The nanobody covers an acidic surface of a DUF402 domain-containing protein from Streptosporangiaceae. The surface consists mostly of loops rich in aspartate and glutamate, next to a patch of aromatic and aliphatic side chains.

Target sequence: MSRGEVAGGVRYFRRGWDEDRGDEYAHWGTCTFYLALDPEGYAHVQVEAYAGGTVIAYDADHDEDEYGGLTYDQLDLDEFAPYEIGEREFHEALSRLRPMNRRVHEAPD

Starting nanobody: DVQLVESGGGLVQAGGSLRLSCAASGFTLSNHFMYWGRQAPGKGREWVSGISGRKGNTAYASSVKGRFTISRDNAKNTLYLQMNNLKPEDTALYYCAKASLDFRGILSYWGQGTQVTVSS

Folding the sequences together gives this model.
Amino acid sequence: MSRGEVAGGVRYFRRGWDEDRGDEYAHWGTCTFYLALDPEGYAHVQVEAYAGGTVIAYDADHDEDEYGGLTYDQLDLDEFAPYEIGEREFHEALSRLRPMNRRVHEAPD
Amino acid sequence: DVQLVESGGGLVQAGGSLRLSCAASGFTLSNHFMYWGRQAPGKGREWVSGISGRKGNTAYASSVKGRFTISRDNAKNTLYLQMNNLKPEDTALYYCAKASLDFRGILSYWGQGTQVTVSS
Repeated sequence: MSRGEVAGGVRYFRRGWDEDRGDEYAHWGTCTFYLALDPEGYAHVQVEAYAGGTVIAYDADHDEDEYGGLTYDQLDLDEFAPYEIGEREFHEALSRLRPMNRRVHEAPD
Repeated sequence: DVQLVESGGGLVQAGGSLRLSCAASGFTLSNHFMYWGRQAPGKGREWVSGISGRKGNTAYASSVKGRFTISRDNAKNTLYLQMNNLKPEDTALYYCAKASLDFRGILSYWGQGTQVTVSS
């Protein structure tokens, strides 16, 4: 319902965290999250850019793997508001990232 | 409030078994990635096992694969770690954690832990 009803309601964020993962991939370093959130605060795109160069990406077509997954949490949009970026800036940033957990585009030829 | 309360630790001889429990309150456990971690004296924290919220997929550190089993009981909102064929190197404080977007950059919620001591 929320996803299909508010195509123009998606908001985009870039937010870094100063801690590593804490799991077996902690050596990837700290992470910058790129998130596309619907008006209710649920993530539809989640890209994780690690300081060591590793990139992990999740969306509805690939929402879980051995490295983690798309957050199920309802994120607080007021908390994230200081980290909001424009749609064009979001997609430009993602175009420069090369996720290791996805085949390129995972689209048919 | 989010709370995680671990139990089931204790002293056990090598080769023995223990089952750890993590009672969760303040959230629906099956909607989140959950994991067990451990910290031995003088060592850093080690990720042990995780379970995904939606699909229930499990993963294990190589040091425990084949010996430990993570599971959950959604009706009781409780996470489990079955530990078999315990070894002295498994001695540690074991804790469960709720992971979300924040399992790396925003503090995970974790309990105080339950001590497991394996004697040779």

All structures and binding effects described here are computed, and only experiments could confirm them. Each design mutates the baseline, meaning the best nanobody so far. Numbering runs sequentially along each chain rather than following an antibody scheme, and residues belong to the nanobody unless assigned to the target.

## Design 1: two arginines

Arg54→Ser changes a CDR2 residue that forms a salt bridge with target Asp63 and rests on target Tyr72. Arg104→Lys changes a CDR3 residue that pairs with target Glu48 and hydrogen-bonds to target Tyr50.

The design ranks worse, and no reliable binding pose emerges. Serine probably cannot span the salt bridge, and lysine has fewer hydrogen-bonding options than arginine, but either mutation could be responsible.

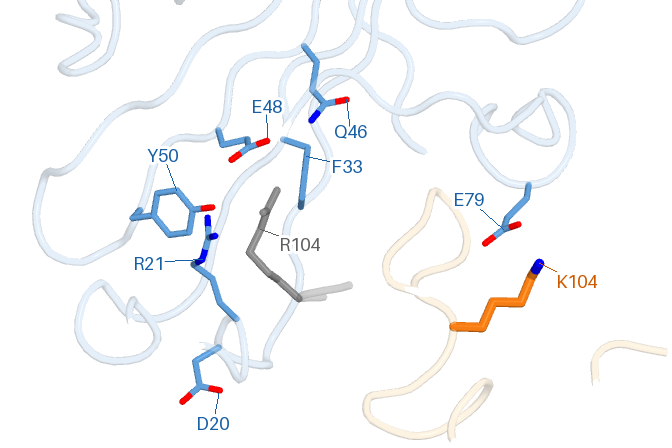
Arg104→Lys on the baseline pose, with the old side chain gray, the new one orange and target residues, including Glu48 and Tyr50, blue. In every panel, a dashed line is a polar contact in that particular model; only those that persist from model to model count as bonds in the text.

## Design 2: positions 33 and 52

Phe33→Leu alters a CDR1 ring lying against target Glu64, Gly68 and Gly69. In CDR2, Ser52→Ile replaces a hydrogen-bond partner of target Glu64.

Computed binding goes down, with no dependable placement for the nanobody. Isoleucine has no hydroxyl to offer the carboxylate, though losing the flat ring may also matter.

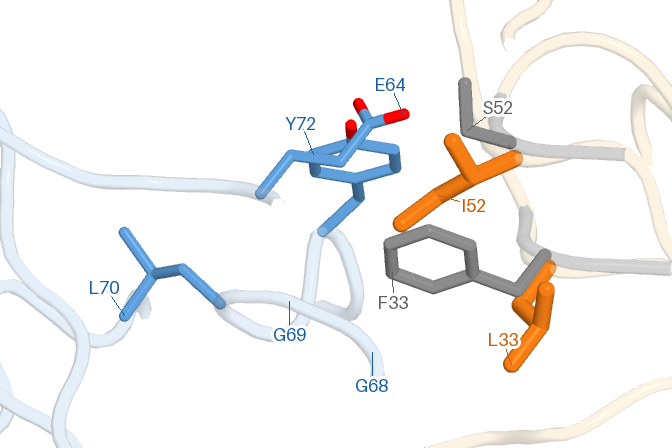
Phe33→Leu and Ser52→Ile on the baseline pose, near target Glu64, Gly68 and Gly69.

## Design 3: positions 52 and 54

Ser52→His and Arg54→Asp change the CDR2 partners of target Glu64 and Asp63, respectively.

This nanobody is expected to be a weaker binder. Its pose is uncertain, but aspartate would face a like charge where arginine has a salt bridge, and histidine may crowd the serine's site.

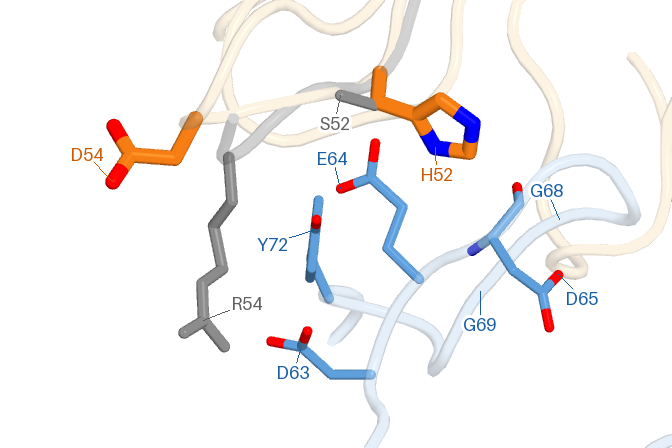
Ser52→His and Arg54→Asp on the baseline pose, near target Asp63 and Glu64.

## Design 4: across CDR2 and CDR3

Gly53→Asp and Ala99→Gly affect residues without steady target contacts. They come with Asn57→Ser, where asparagine grazes target Glu64, and Ile106→Leu, where isoleucine leans on target Trp17.

The modelled interface deteriorates and gives no trustworthy pose. Extra negative charge near an acidic loop is one possible cause among the four.

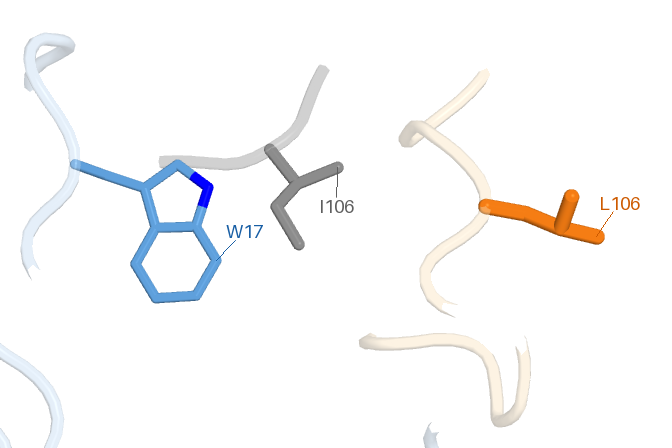
Ile106→Leu on the baseline pose, beside target Trp17.

## Design 5: tyrosine at 57

Asn57→Tyr enlarges a CDR2 residue that only brushes target Glu64.

The modelled interaction gets stronger, and this design becomes the baseline. Tyrosine lies along target Glu64, Asp65 and Glu66, and its broad ring probably helps by covering more of the loop without adding negative charge.

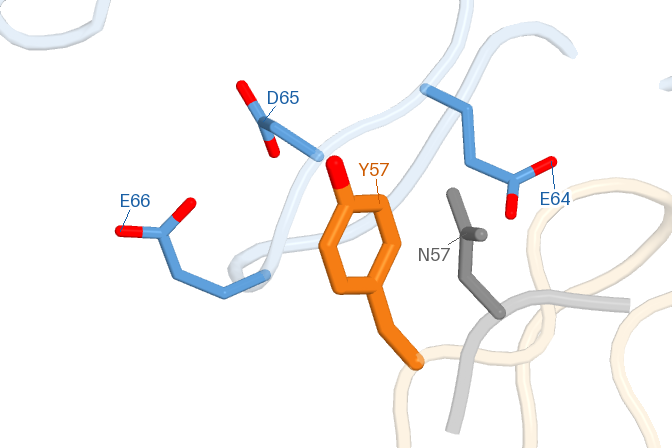
Asn57→Tyr beside target Glu64, Asp65 and Glu66.

## Design 6: positions 32 and 99

His32→Tyr changes a CDR1 residue that touches target Tyr72 and hydrogen-bonds to target Asp73. Ala99→Arg replaces a CDR3 residue in marginal contact with that aspartate.

Computed binding goes up, and both mutations are carried forward. Tyr32 keeps the histidine's contacts and also presses against target Asp73. The pose shifts, letting the Gly53 backbone bond to target Glu64 and Ile106 reach target Phe33. Arg99 may suit the generally acidic surface, although it sits near positively charged target Arg21. Neither mutation can be credited alone.

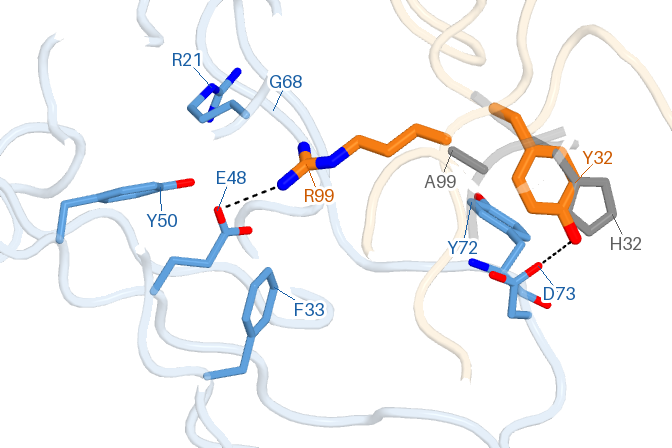
His32→Tyr and Ala99→Arg with target Arg21, Tyr72 and Asp73.

## Design 7: all three loops

Phe33→Leu, Lys55→Tyr and Tyr57→His change residues that between them touch target Glu64, Asp65, Glu66 and Gly68. Leu101→Phe enlarges a CDR3 side chain nestled against target Trp17, Phe33 and Thr71.

The result ranks far worse and lacks a credible pose. Phenylalanine may fit the leucine's hydrophobic site poorly, but the other three mutations could equally disturb binding.

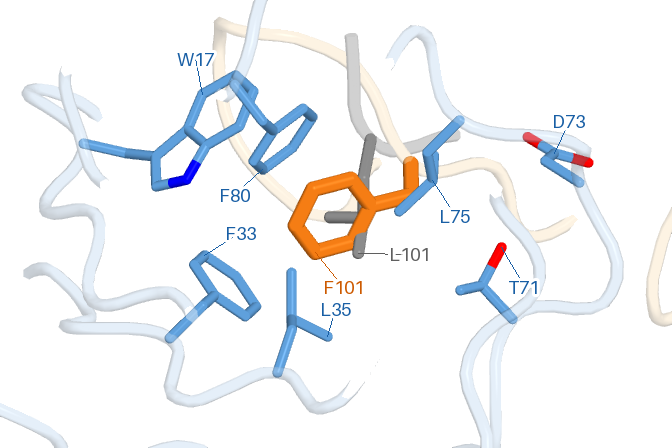
Leu101→Phe among target Trp17, Phe33, Leu35 and Thr71.

## Design 8: CDR2 and position 105

Ser52→Tyr replaces a partner of target Glu64, and Tyr57→Ala replaces the ring on target Asp65 and Glu66. Ala59→Lys and Gly105→Trp enlarge residues that skim target Glu24 and target Trp17 and Glu19, respectively.

The modelled interaction gets weaker. Lys59 forms salt bridges with target Glu24 and Glu66, and Tyr52 bonds to target Glu24, while Ala57 and Trp105 make no lasting contact. The gains apparently fail to repay the lost ring and lost hydrogen bonds to target Glu64.

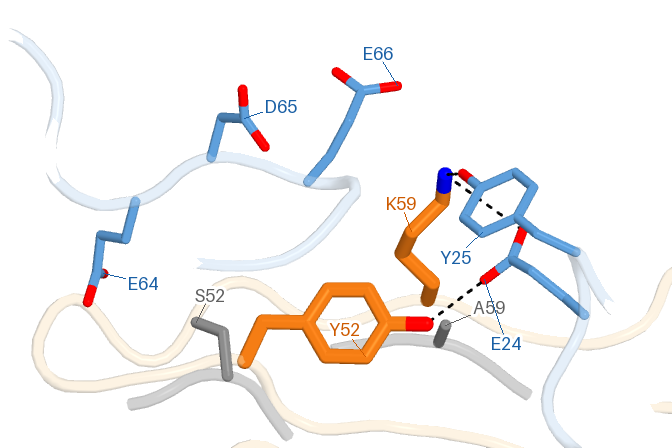
Ser52→Tyr and Ala59→Lys near target Glu24, Glu64 and Glu66.

## Design 9: position 32 and CDR3

Tyr32→Trp changes a hydrogen-bond partner of target Asp73. Leu101→Asn and Ile106→Ser replace residues resting on target Trp17 and Phe33, and Asp102→Tyr alters one whose backbone bonds to target Trp17.

Computed binding goes down sharply, leaving the pose unresolved. Putting polar groups against the hydrophobic patch is a plausible cause, though it is not isolated.

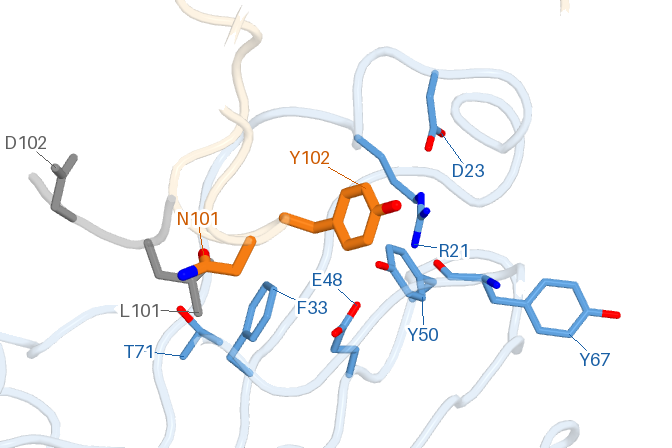
Leu101→Asn and Asp102→Tyr on the baseline pose, with target Arg21, Phe33 and Thr71.

## Design 10: aspartate at 52

Ser52→Asp puts a carboxylate in place of the hydroxyl beside target Glu64.

A much weaker binder is expected. The nanobody adopts a different pose, with Asp52 hydrogen-bonded to target Tyr83. Repulsion from target Glu64 probably disfavors the original arrangement.

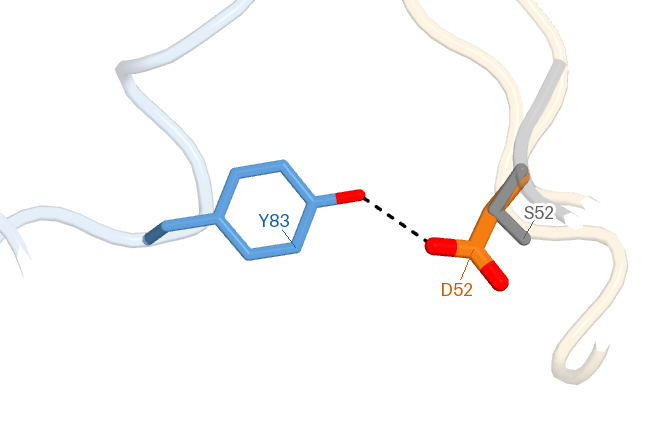
Ser52→Asp near target Tyr83, with the baseline laid onto the new pose.

## Design 11: positions 52 and 53

Ser52→Asp now comes with Gly53→Ala, at a glycine whose backbone also bonds to target Glu64.

The modelled interface deteriorates severely, and no pose is convincing. The same charge repulsion could explain this, so the alanine's own effect remains unknown.

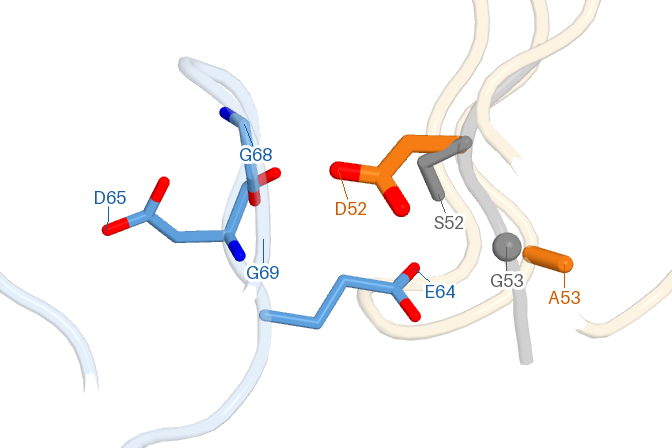
Ser52→Asp and Gly53→Ala on the baseline pose, near target Glu64 and Gly69.

## Design 12: positions 100 and 102

Ser100→Asp changes a residue lightly touching target Asp73, and Asp102→Asn changes one bonded through its backbone to target Trp17.

This pair ranks worse. Asp100 sits close to target Asp73, Asn102 loses the backbone bond, and Leu101 and Ile106 leave target Trp17 and Phe33, respectively. Although Phe103 now reaches target Trp17, repulsion may be unsettling CDR3.

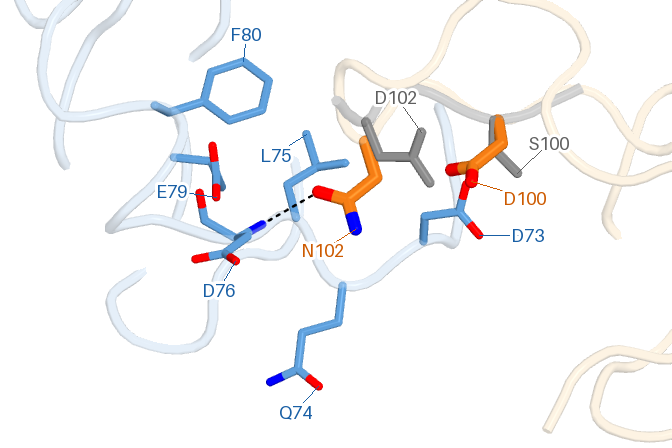
Ser100→Asp and Asp102→Asn near target Asp73, Gln74 and Leu75.

## Design 13: leucine at 57

Tyr57→Leu exchanges the ring on target Asp65 and Glu66 for a branched aliphatic group.

The modelled interaction probably gets weaker. Leucine retains contact with target Asp65 but not Glu66, suggesting that it covers too little of the loop.

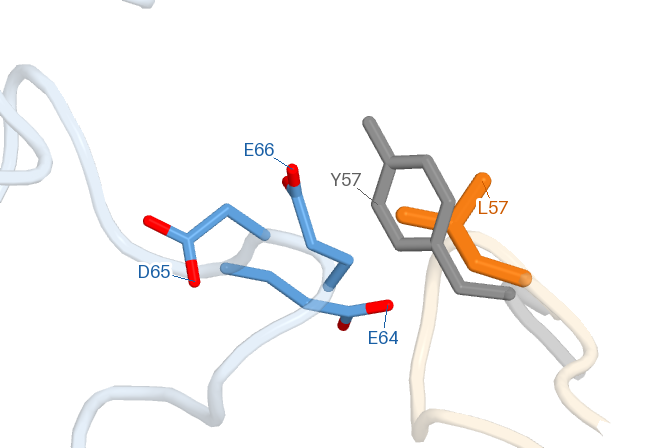
Tyr57→Leu beside target Glu64, Asp65 and Glu66.

## Design 14: valine at 56

Gly56→Val adds a side chain where CDR2 just grazes target Glu64.

Computed binding is essentially unchanged, and the baseline keeps glycine. Valine finds no steady partner. Small changes elsewhere may cancel out, as Tyr32 gains a bond to the backbone of target Asp73 and Lys55 loses one to that of target Glu64.

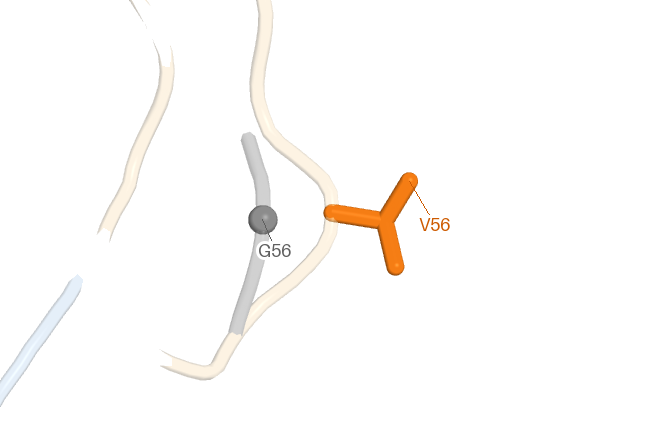
Gly56→Val, with no target residue close enough to draw.

## Design 15: positions 54, 57, 99 and 107

Arg54→Thr alters a residue whose backbone bonds to target Glu64, and Tyr57→Ile replaces the ring on target Asp65 and Glu66. Arg99→Leu removes a charge near target Arg21, while Leu107→Lys adds one at a contact with target Gly22.

The design is expected to be a far weaker binder. Without a reliable pose, contacts cannot explain why, although reduced coverage at position 57 would fit the leucine result.

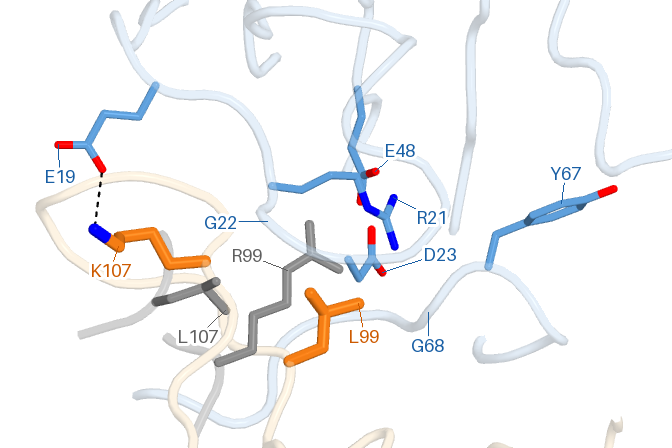
Arg99→Leu and Leu107→Lys near target Arg21, Gly22 and Asp23.

## Design 16: positions 33, 53, 106 and 108

Phe33→Tyr modifies the ring on target Gly68, and Gly53→Gln adds a side chain at a backbone bond to target Glu64. Ile106→Gly removes the side chain on target Trp17 and Phe33, and Ser108→His changes a residue with no steady contact.

The modelled interface improves greatly, and all four mutations enter the baseline. Gln53 keeps the backbone bond, lies against target Glu64, Gly69 and Tyr72, and bonds to the backbone of target Leu70. Tyr33 meets target Asp23, while His108 bonds to the backbone of target Asp20 and rests on target Arg21. Gly106 makes little contact, but Leu107 now reaches target Trp17, and Arg99 bonds to the backbone of target Arg21.

These gains appear to outweigh losses such as the salt bridge from Lys98 to target Asp73. Glycine may let CDR3 rearrange, but the individual contributions cannot be separated.

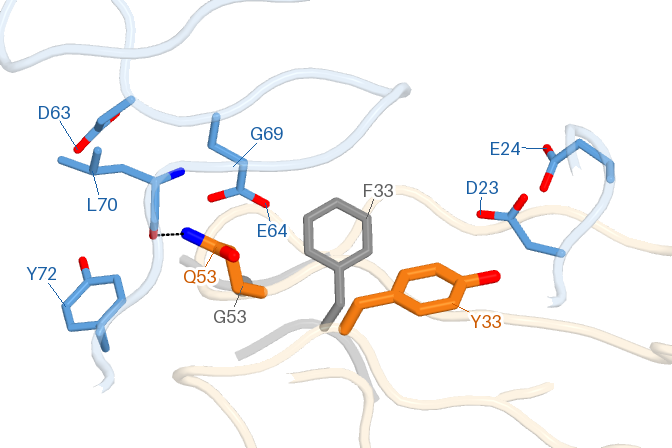
Gly53→Gln and Phe33→Tyr with target Asp23, Glu64, Leu70 and Tyr72.

## Design 17: position 57 and CDR3

Tyr57→Phe takes the hydroxyl off the ring on target Asp65 and Glu66. Arg99→Gln replaces a residue that now pairs with target Asp23 and bonds to the backbone of target Arg21. Asp102→Ser removes a charge beside target Asp73, and Gly106→Ile restores a side chain near target Trp17.

Computed binding goes down steeply. Phe57 keeps the ring contacts, while Ser102 and Ile106 touch the target only faintly. Gln99 retains the backbone bond without the salt bridge, and Leu107 and His108 lose their bonds to target Glu19 and Asp20. The cause therefore seems to lie in CDR3.

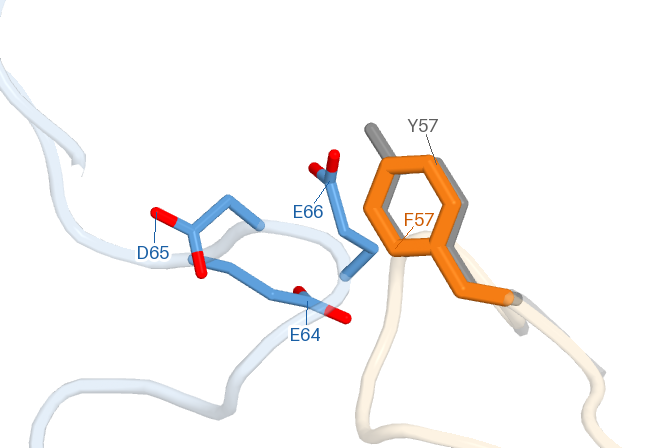
Tyr57→Phe beside target Glu64, Asp65 and Glu66.

## Design 18: tyrosine at 99

Arg99→Tyr changes only the residue linking target Arg21 and Asp23.

It ranks far worse than the baseline. Tyrosine merely brushes target Arg21, Phe33 and Tyr50. Arginine's salt bridge and hydrogen bond seem to be worth much more than any repulsion from target Arg21 costs.

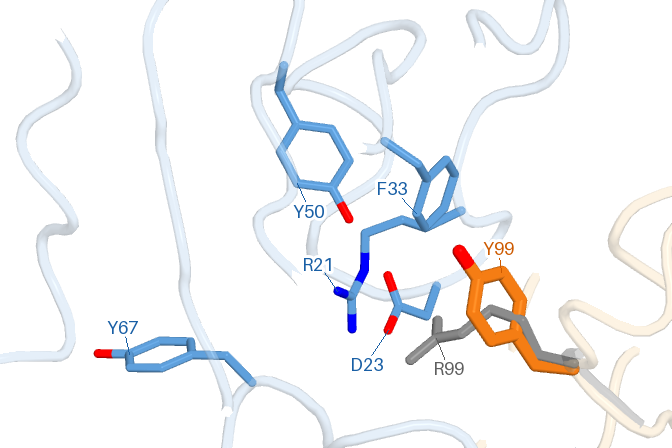
Arg99→Tyr with target Arg21, Asp23, Phe33 and Tyr50.

## Design 19: valine at 57

Tyr57→Val puts a short, branched side chain in place of the ring on target Asp65 and Glu66.

The modelled interaction gets weaker. Valine makes no sustained contact, probably because it cannot reach the loop.

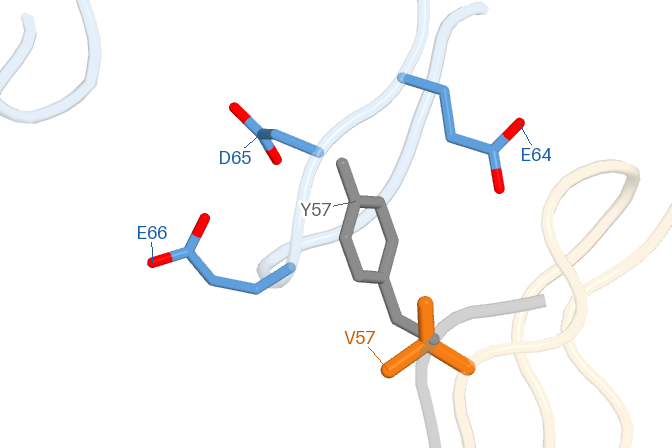
Tyr57→Val beside target Glu64, Asp65 and Glu66.

## What the predictions favor

Design 16 is the best overall and ranks far better than the start. It carries His32→Tyr, Phe33→Tyr, Gly53→Gln, Asn57→Tyr, Ala99→Arg, Ile106→Gly and Ser108→His.

Final nanobody: DVQLVESGGGLVQAGGSLRLSCAASGFTLSNYYMYWGRQAPGKGREWVSGISQRKGYTAYASSVKGRFTISRDNAKNTLYLQMNNLKPEDTALYYCAKRSLDFRGGLHYWGQGTQVTVSS

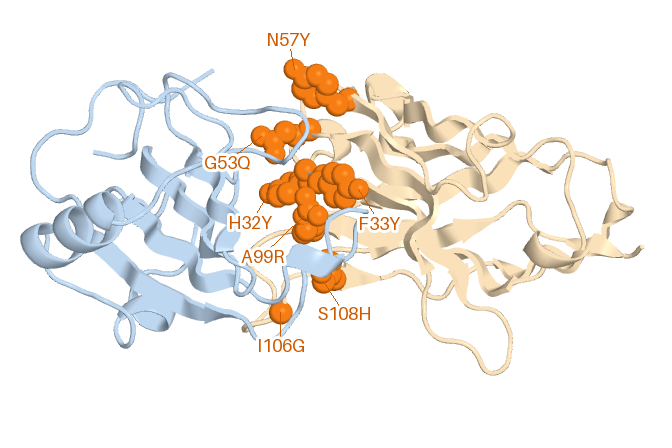
The final complex, with the target pale blue, the nanobody pale orange and side chains that differ from the start as orange spheres.

Along target Glu64 to Glu66, the predictions favor a small, neutral hydrogen-bond donor at nanobody position 52, backbone bonds from positions 53 to 55, and a broad aromatic ring at 57. At position 99 they favor arginine, which reaches both target Asp23 and the backbone of target Arg21. Ser52, Tyr57 and Arg99 each have support from single mutations.

The other preferences rest on contacts and combined mutations. Leu101 and Leu107 supply aliphatic cover for target Trp17 and Phe33, Tyr32 and Tyr33 meet target Asp73 and Asp23, and polar Gln53 and His108 bond to the target's backbone.

The predictions argue against new acidic residues facing the acidic loops, most clearly at position 52, although the existing Asp102 is tolerated. They also discourage short side chains at 57, replacing Arg99 and, less certainly, adding bulk at 52 or polarity at 101.